# Reading substitutions in a nanobody against PqqA binding protein

The target is PqqA binding protein from Pseudomonadota: MSTPDDAPMPRITRHYRLQWEAVQDCHVLLYPEGMVKLNRSAAEILLRCDGTRTVAAIVAELEQAFDTGGLRSEVEDFLGHARHQRWIDA

The starting nanobody, numbered sequentially along its chain: ELQLVESGGGLVQAGGSLTVSCAASGFIFSNSVMGWSRQAPGKERELVAYIFGNGGTYYEDTVKGRFTISRDNAKNTLYLQMNSLKPEDTAMYYCARFRFYGDEAYYWGQGTQVTVSG

A model of the two together, with the target as the first chain:
Amino acid sequence: MSTPDDAPMPRITRHYRLQWEAVQDCHVLLYPEGMVKLNRSAAEILLRCDGTRTVAAIVAELEQAFDTGGLRSEVEDFLGHARHQRWIDA
Amino acid sequence: ELQLVESGGGLVQAGGSLTVSCAASGFIFSNSVMGWSRQAPGKERELVAYIFGNGGTYYEDTVKGRFTISRDNAKNTLYLQMNSLKPEDTAMYYCARFRFYGDEAYYWGQGTQVTVSG
Repeated sequence: MSTPDDAPMPRITRHYRLQWEAVQDCHVLLYPEGMVKLNRSAAEILLRCDGTRTVAAIVAELEQAFDTGGLRSEVEDFLGHARHQRWIDA
Repeated sequence: ELQLVESGGGLVQAGGSLTVSCAASGFIFSNSVMGWSRQAPGKERELVAYIFGNGGTYYEDTVKGRFTISRDNAKNTLYLQMNSLKPEDTAMYYCARFRFYGDEAYYWGQGTQVTVSG
């Protein structure tokens, strides 16, 4: 486990773009080889992955915004997946 | 003990309306993502709709505009109002707890049968 002072601040990978698609009524993550349609929750996490928020800060903002508790493990699971897929850095 | 108990299912004619409800206990309902899944005969269980603690909603495209999910946090009760029902909506409807990420239910009740004739 990392310490709070060394906590990573996730950021969408350089050549990827998070974009709203009005026709599909959802966000998409665009990258050179294609795109991924995102449900609202995935989009809300990635919108906060701008390199300025720790994971704890992202969790706190989401819990407040959605009036939903217990999000830490789900956010960490998503970020792990996103990191594996190269959607985000660190 | 965690329980999700659905009620309100029945037989309805195509074009009709029906509301199903779910009584929840054994967990903090007001801050949980709650929703409905359904399973038609011979098919996989599929997402219908879910609702966050703040009241924000998501609907699958096949029900959007026809179905309305709502919650009453004071009564620990989840609702699904179904309008303009079609025979293809015939299914067992399950109250469910959903993960925040991934549109995935991880706990279901026993279900209530909705049958749309026509």

Nothing here rests on measurement; every structure and outcome is a computed prediction.

## 1. Phe52Tyr

Phe52 sits in the binder's CDR2 loop, with unknown contacts because the starting design cannot be placed reliably on the target. Does Phe52Tyr bring about stronger binding?

Prediction: Yes, stronger binding is expected, and this variant becomes the running best. Tyr52 rests against target Phe66. Its added hydroxyl may suit a partly polar surface while the ring supplies aromatic packing.

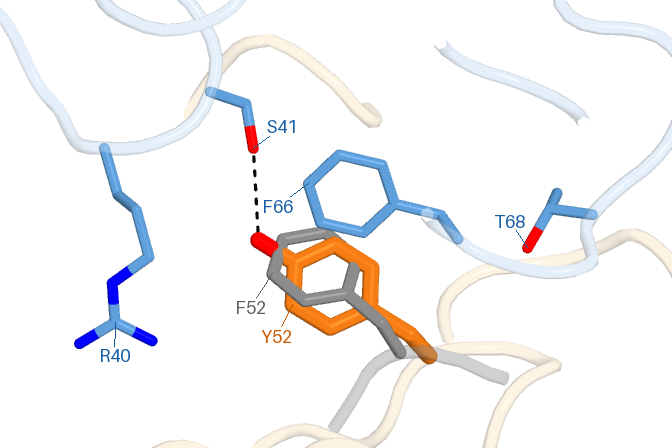
Phe52Tyr, with the old side chain gray, the new one orange, and target Arg40, Ser41, Phe66 and Thr68 blue. Throughout, dashed lines are the polar contacts of just the one model drawn; the description keeps to bonds found in a majority of the models.

## 2. Tyr101Phe

In CDR3, binder Tyr101 lies against target Glu74 and Phe78 and hydrogen-bonds to Asp77 and, through its backbone, Asn39. Should we worry that Tyr101Phe might harm binding?

Prediction: Yes, binding is predicted to worsen, so Tyr101 stays. No reliable pose emerges, perhaps because phenylalanine has no hydroxyl to offer Asp77.

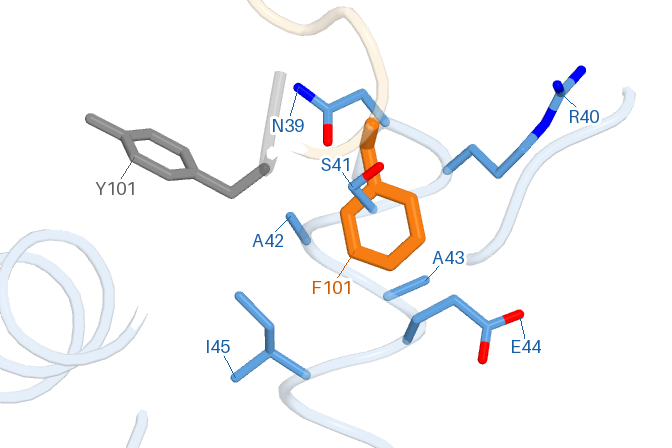
Tyr101Phe laid onto the earlier pose, near target Asn39, Ser41, Ala42 and Ile45.

## 3. Gly53Ser

Binder Gly53, in CDR2, only grazes target Phe66 and Asp67. What happens when the binder carries Gly53Ser?

Prediction: Binding probably deteriorates, and serine is not kept. The modelled complex is too uncertain to show why.

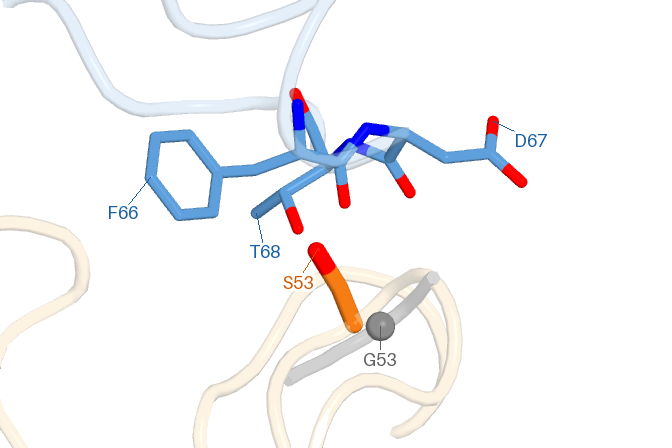
Gly53Ser laid onto the earlier pose, beside target Phe66, Asp67 and Thr68.

## 4. Asn31Ser and Tyr101Asn

Binder Asn31, in CDR1, touches target Gly69 and hydrogen-bonds to its backbone, while Tyr101 meets target Asn39, Glu74, Asp77 and Phe78. Might Asn31Ser with Tyr101Asn bind more poorly?

Prediction: Yes, poorer binding is expected, and neither is kept. There is no dependable pose. Losing the ring at 101 is a plausible cause, though the two effects cannot be separated here.

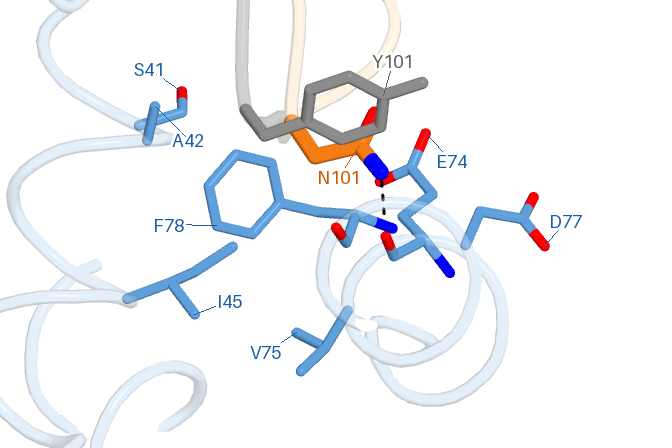
Tyr101Asn among target Ile45, Glu74, Asp77 and Phe78.

## 5. Gly53Gln

Binder Gly53 still makes only glancing contact with target Phe66 and Asp67. Does Gly53Gln give stronger binding than the running best?

Prediction: Yes, far stronger binding is predicted, and Gln53 joins Tyr52 in the running best. Gln53 lies against target Thr68, while binder Tyr52 gains contact with target Arg40 and a hydrogen bond to the Ser41 backbone. Glutamine probably spans a gap that glycine and serine are too short to cross.

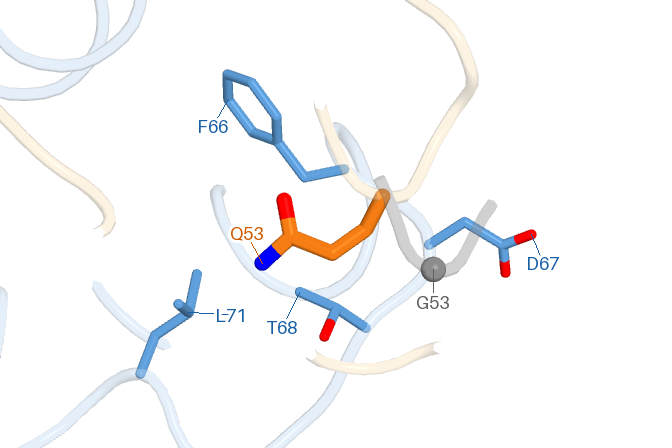
Gly53Gln beside target Phe66, Asp67, Thr68 and Leu71.

## 6. Tyr101Asn

Binder Tyr101 now presses against target Glu74, Asp77 and Phe78, still hydrogen-bonding to Asp77. Is there reason to fear Tyr101Asn on its own?

Prediction: Yes, binding should worsen greatly, so tyrosine remains. The binder finds no convincing placement. Asparagine can form hydrogen bonds, but probably lacks the necessary reach and flat packing surface.

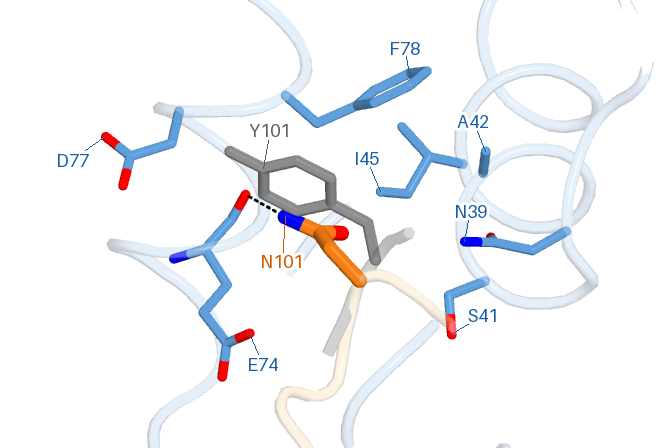
Tyr101Asn with target Asn39, Glu74, Asp77 and Phe78.

## 7. Ser30Ala and Phe100Trp

Binder Ser30, in CDR1, brushes target Thr68. Binder Phe100, in CDR3, nestles among target Ser41, Ile45, Phe66, Leu71 and Glu74, its backbone hydrogen-bonding to Ser41 and Glu74. What happens with Ser30Ala and Phe100Trp together?

Prediction: Binding probably deteriorates sharply, and both are dropped. Ala30 makes no lasting contact. Trp100 adds contact with target Leu62 and a hydrogen bond to Ser41, but binder Tyr52 loses its hold on that serine. The larger ring may disturb this shared site, although neither substitution is tested alone.

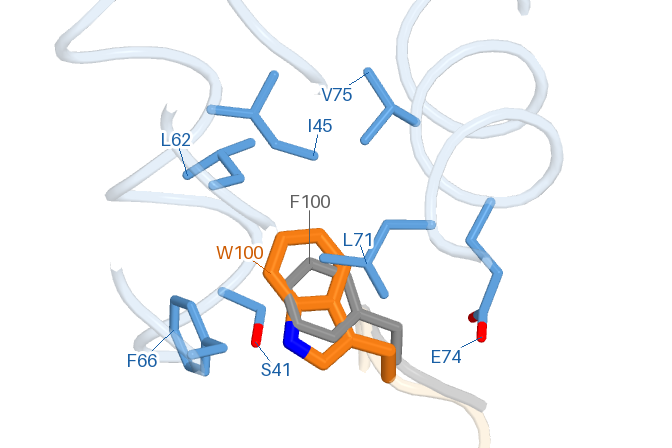
Phe100Trp among target Ser41, Ile45, Leu62, Phe66 and Leu71.

## 8. Phe100Asn

Binder Phe100 occupies the hydrophobic pocket lined by target Ile45, Phe66 and Leu71. Might the Phe100Asn variant bind more poorly?

Prediction: Yes, much poorer binding is expected, and Phe100 stays. No trustworthy pose is found. A small polar amide is presumably a poor match for these greasy side chains.

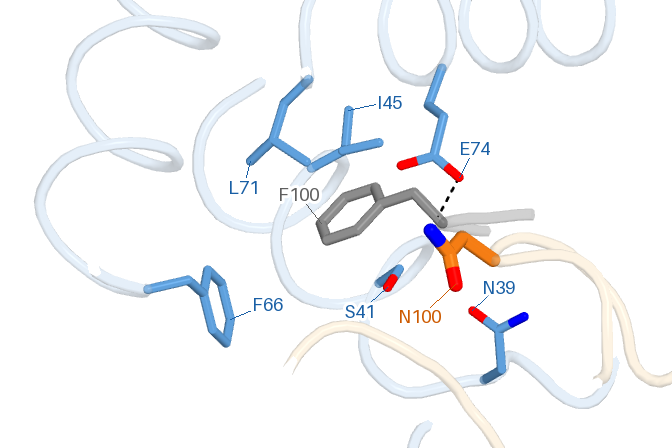
Phe100Asn among target Ile45, Phe66, Leu71 and Glu74.

## 9. Asn31Tyr and Tyr101Phe

Binder Asn31 hydrogen-bonds to target Thr68 and touches Gly69, while binder Tyr101 bonds to target Asp77. Does Asn31Tyr with Tyr101Phe strengthen binding?

Prediction: No, predicted binding weakens greatly, and the running best stands. Tyr31 contacts target Thr68 and Gly69, and Phe101 lies against target Ser41, Ile45, Glu74 and Phe78. The hydrogen bonds to Thr68 and Asp77 vanish, as do those from binder Tyr52 to the target Ser41 side chain and from binder Gly102 to target Asn39. Packing apparently cannot repay the combined loss.

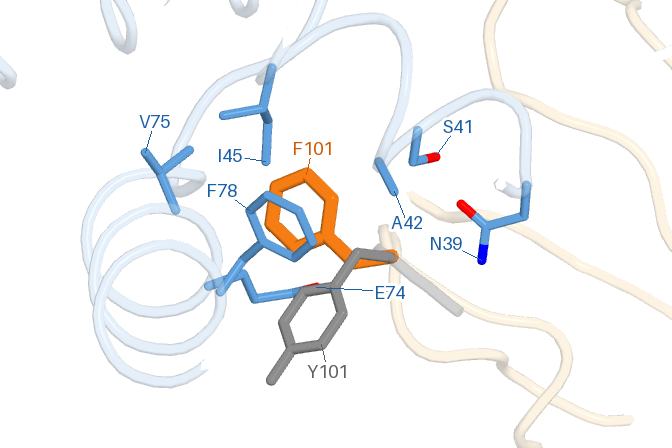
Tyr101Phe among target Ser41, Ile45, Glu74 and Phe78.

## 10. Tyr50Arg and Tyr52Phe

In CDR2, Tyr50 hydrogen-bonds to target Asn39, while Tyr52 lies against target Arg40, Ser41 and Phe66 and hydrogen-bonds to Ser41. Should Tyr50Arg with Tyr52Phe worry us?

Prediction: Yes, binding is predicted to be far worse, so both tyrosines remain. The pose is unresolved. Losing the hydroxyl at 52 probably hurts, as variant 1 suggests, but the arginine's share is unknown.

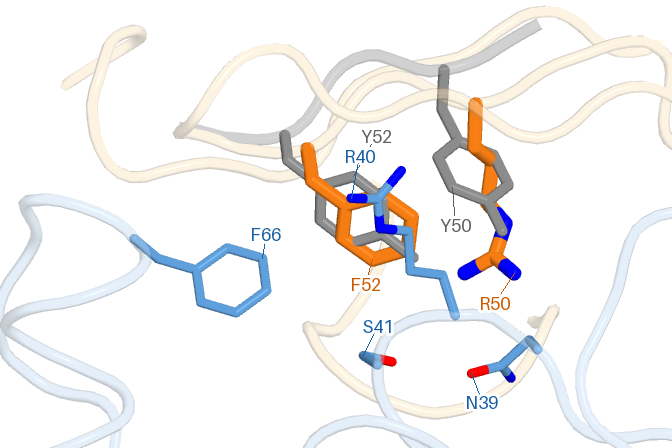
Tyr50Arg and Tyr52Phe near target Asn39, Arg40, Ser41 and Phe66.

## 11. Asn54Trp

Binder Asn54, in CDR2, hydrogen-bonds to the backbone of target Ala65 and both touches Phe66 and pairs with its backbone. How does binding respond to Asn54Trp?

Prediction: It probably deteriorates severely, and Asn54 is retained. Trp54 meets target Phe66 and Thr68 but makes neither hydrogen bond. Despite new bonds elsewhere, binder Asn31 and Gln53 lose their links to target Thr68, and Tyr52 leaves target Phe66. The bulky indole seems to displace its neighbours.

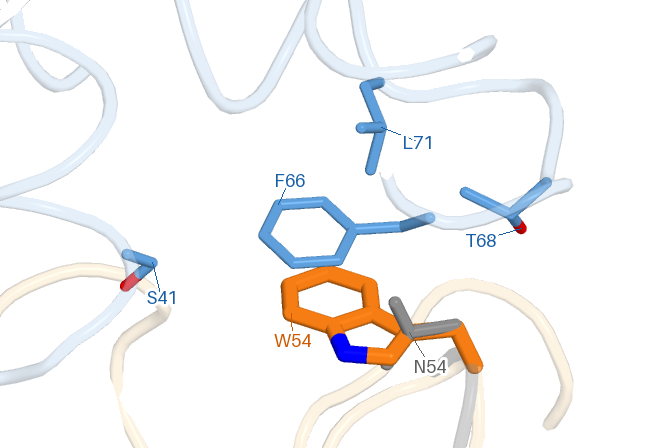
Asn54Trp near target Phe66 and Thr68, with the old binder laid onto the new pose.

## 12. Tyr50Arg and Asp103Lys

Target Asn39 shares a hydrogen bond with binder Tyr50 and is lightly touched by Asp103 of CDR3. Might Tyr50Arg with Asp103Lys bind less well?

Prediction: Yes, far poorer binding is expected, and neither is adopted. The complex cannot be modelled with confidence. Added positive charge near target Arg40 may be unfavourable, but either substitution could be responsible.

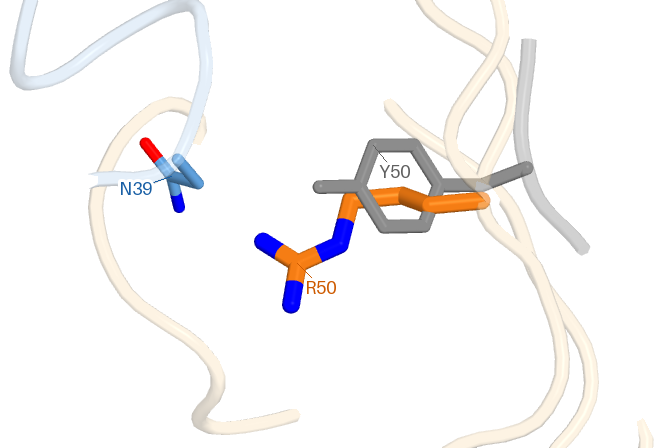
Tyr50Arg beside target Asn39.

## 13. Tyr52Trp

Binder Tyr52 contacts target Arg40, Ser41 and Phe66, hydrogen-bonding to both the side chain and backbone of Ser41. Does Tyr52Trp bring stronger binding?

Prediction: No, modelled binding weakens greatly, so Tyr52 stays. Tryptophan keeps the packing partners and the side-chain bond but loses the backbone bond. Its ring NH probably cannot stand in for a hydroxyl, which both donates and accepts hydrogen bonds.

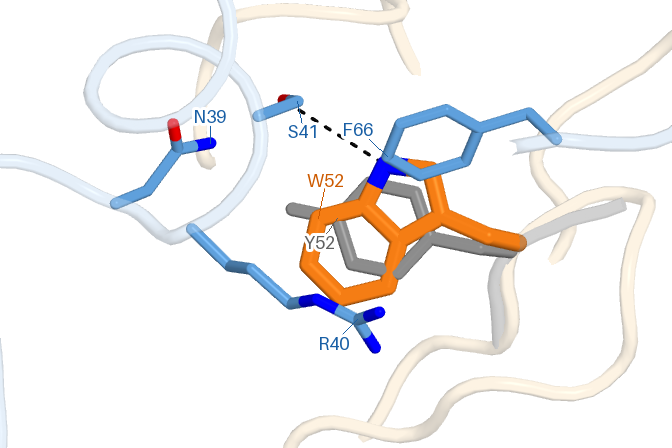
Tyr52Trp beside target Asn39, Arg40, Ser41 and Phe66.

## 14. Ser30Arg and Gly102Ser

Binder Ser30 skims target Thr68, and the backbone of Gly102, in CDR3, hydrogen-bonds to target Asn39. Should we worry about Ser30Arg with Gly102Ser?

Prediction: No, the pair should enhance binding, and both enter the running best. Their own contacts are unchanged, but binder Tyr52 gains a hydrogen bond to the target Arg40 backbone, and the binder Phe100 backbone gains one to target Asn39. Serine might stiffen the loop, or arginine might complement nearby acidic residues; neither can be credited alone.

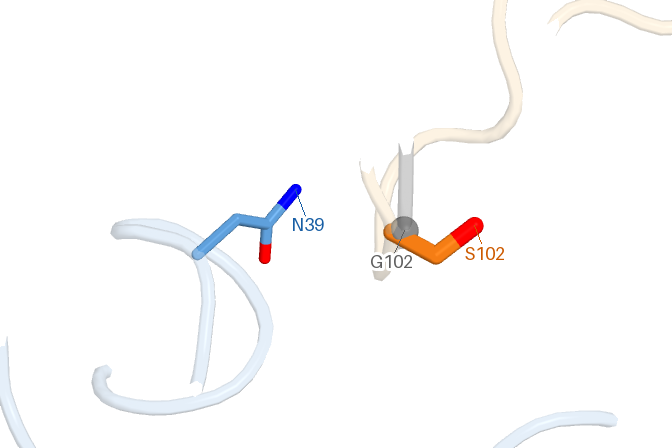
Gly102Ser beside target Asn39.

## 15. Phe100Ser and Tyr101His

Binder Phe100 fills the hydrophobic pocket, while Tyr101 lies against target Ala42, Glu74, Asp77 and Phe78. What happens when the binder carries Phe100Ser and Tyr101His?

Prediction: Binding probably falls steeply, and both are discarded. No credible pose remains, plausibly because the smaller, more polar pair removes much of the loop's packing surface.

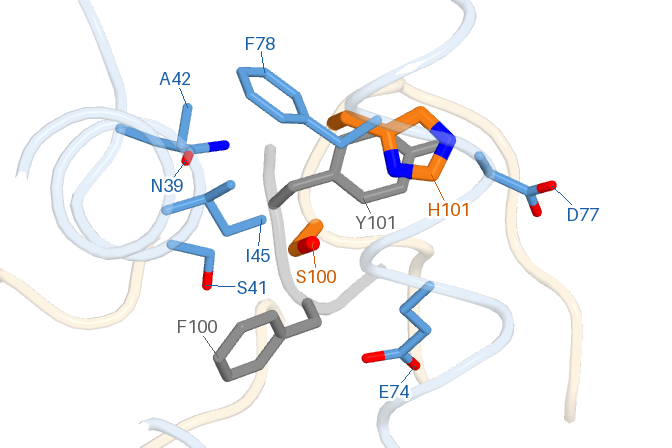
Phe100Ser and Tyr101His among target Ile45, Glu74, Asp77 and Phe78.

## 16. Tyr101Phe

In the current running best, binder Tyr101 still hydrogen-bonds to target Asp77. Might Tyr101Phe bind more poorly in this setting?

Prediction: Yes, poorer binding is expected, and tyrosine is kept. Phe101 retains the same packing partners, but the Asp77 bond disappears, as does a salt bridge between binder framework Lys64 and target Asp25. This suggests that the hydroxyl itself matters.

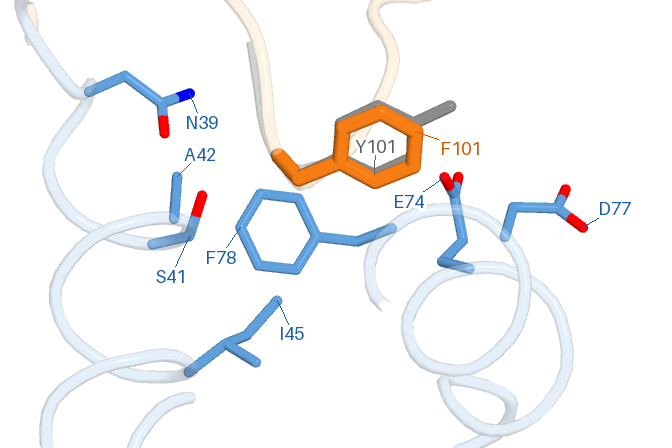
Tyr101Phe among target Ala42, Glu74, Asp77 and Phe78.

## 17. Tyr52Met and Tyr101Asn

Binder Tyr52 and Tyr101 combine ring packing with hydrogen bonds, notably to target Ser41 and Asp77 respectively. Does Tyr52Met with Tyr101Asn improve on the running best?

Prediction: No, computed binding is far weaker, and neither is carried forward. The binder's placement is uncertain. Tyr101Asn was damaging alone, so methionine's contribution is unclear.

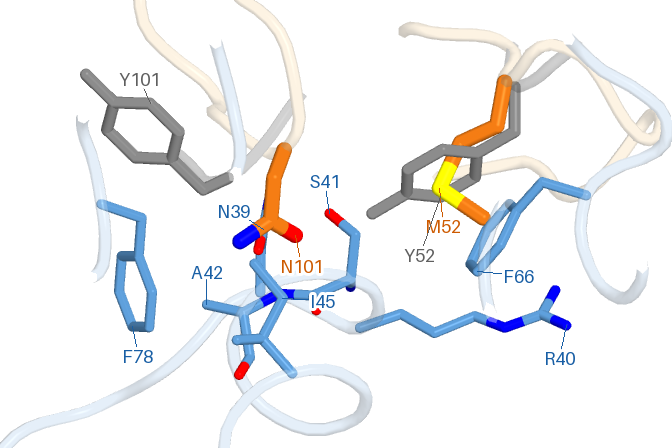
Tyr52Met and Tyr101Asn laid onto the earlier pose, near target Arg40, Ser41, Phe66 and Phe78.

## 18. Phe100Leu

Binder Phe100 sits against target Ser41, Ile45, Phe66, Leu71 and Glu74. Is Phe100Leu cause for concern?

Prediction: Yes, binding is predicted to worsen greatly, so Phe100 remains. Leucine keeps the backbone hydrogen bonds but misses target Ile45 and Phe66, and binder Tyr52 loses target Ser41. Hydrophobicity seems insufficient without the shape to fill the pocket.

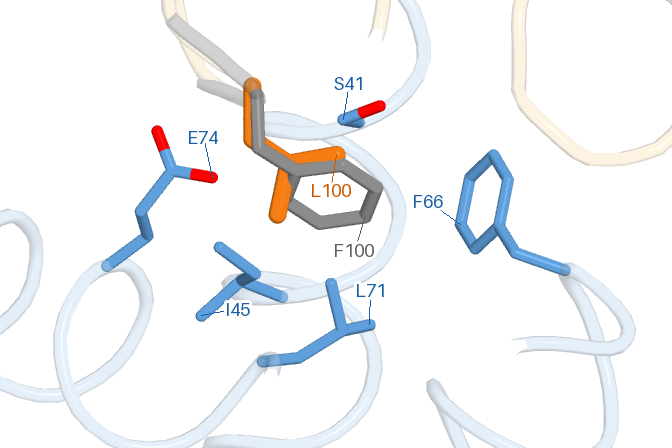
Phe100Leu among target Ser41, Ile45, Phe66, Leu71 and Glu74.

## What this target wants from a binder

The overall best is variant 14, which carries Ser30Arg, Phe52Tyr, Gly53Gln and Gly102Ser and is predicted to bind far better than the start.

Its sequence: ELQLVESGGGLVQAGGSLTVSCAASGFIFRNSVMGWSRQAPGKERELVAYIYQNGGTYYEDTVKGRFTISRDNAKNTLYLQMNSLKPEDTAMYYCARFRFYSDEAYYWGQGTQVTVSG

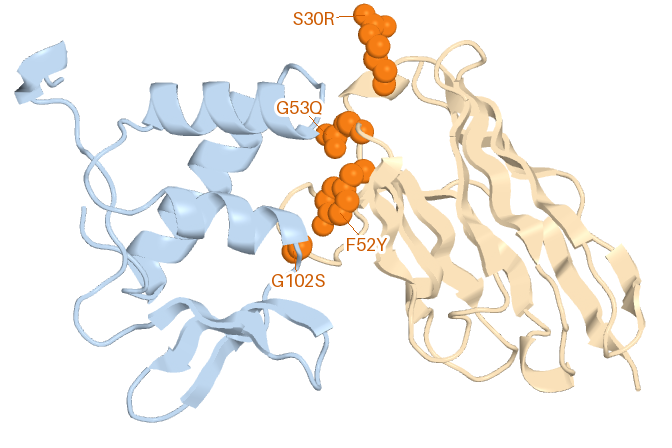
The final complex, with the target pale blue, the binder pale orange, and side chains that differ from the start as orange spheres.

The predictions favor an interface carried by closely fitted aromatic residues. Binder position 100 wants phenylalanine against target Ile45, Phe66 and Leu71. Positions 52 and 101 want tyrosine, pairing ring contacts with hydrogen bonds to target Ser41 and Asp77 respectively.

Around this core, they favor glutamine at 53 to reach target Thr68, and asparagine at 54 to bond with the target backbone. Binder Asn31, Tyr50 and the Arg30 and Ser102 pair also appear worth keeping, though that evidence comes only from combined substitutions.

They argue against shrinking the aromatic anchors, removing the tyrosine hydroxyls, or placing tryptophan at 52, 54 and possibly 100, where extra bulk comes with the loss of existing hydrogen bonds.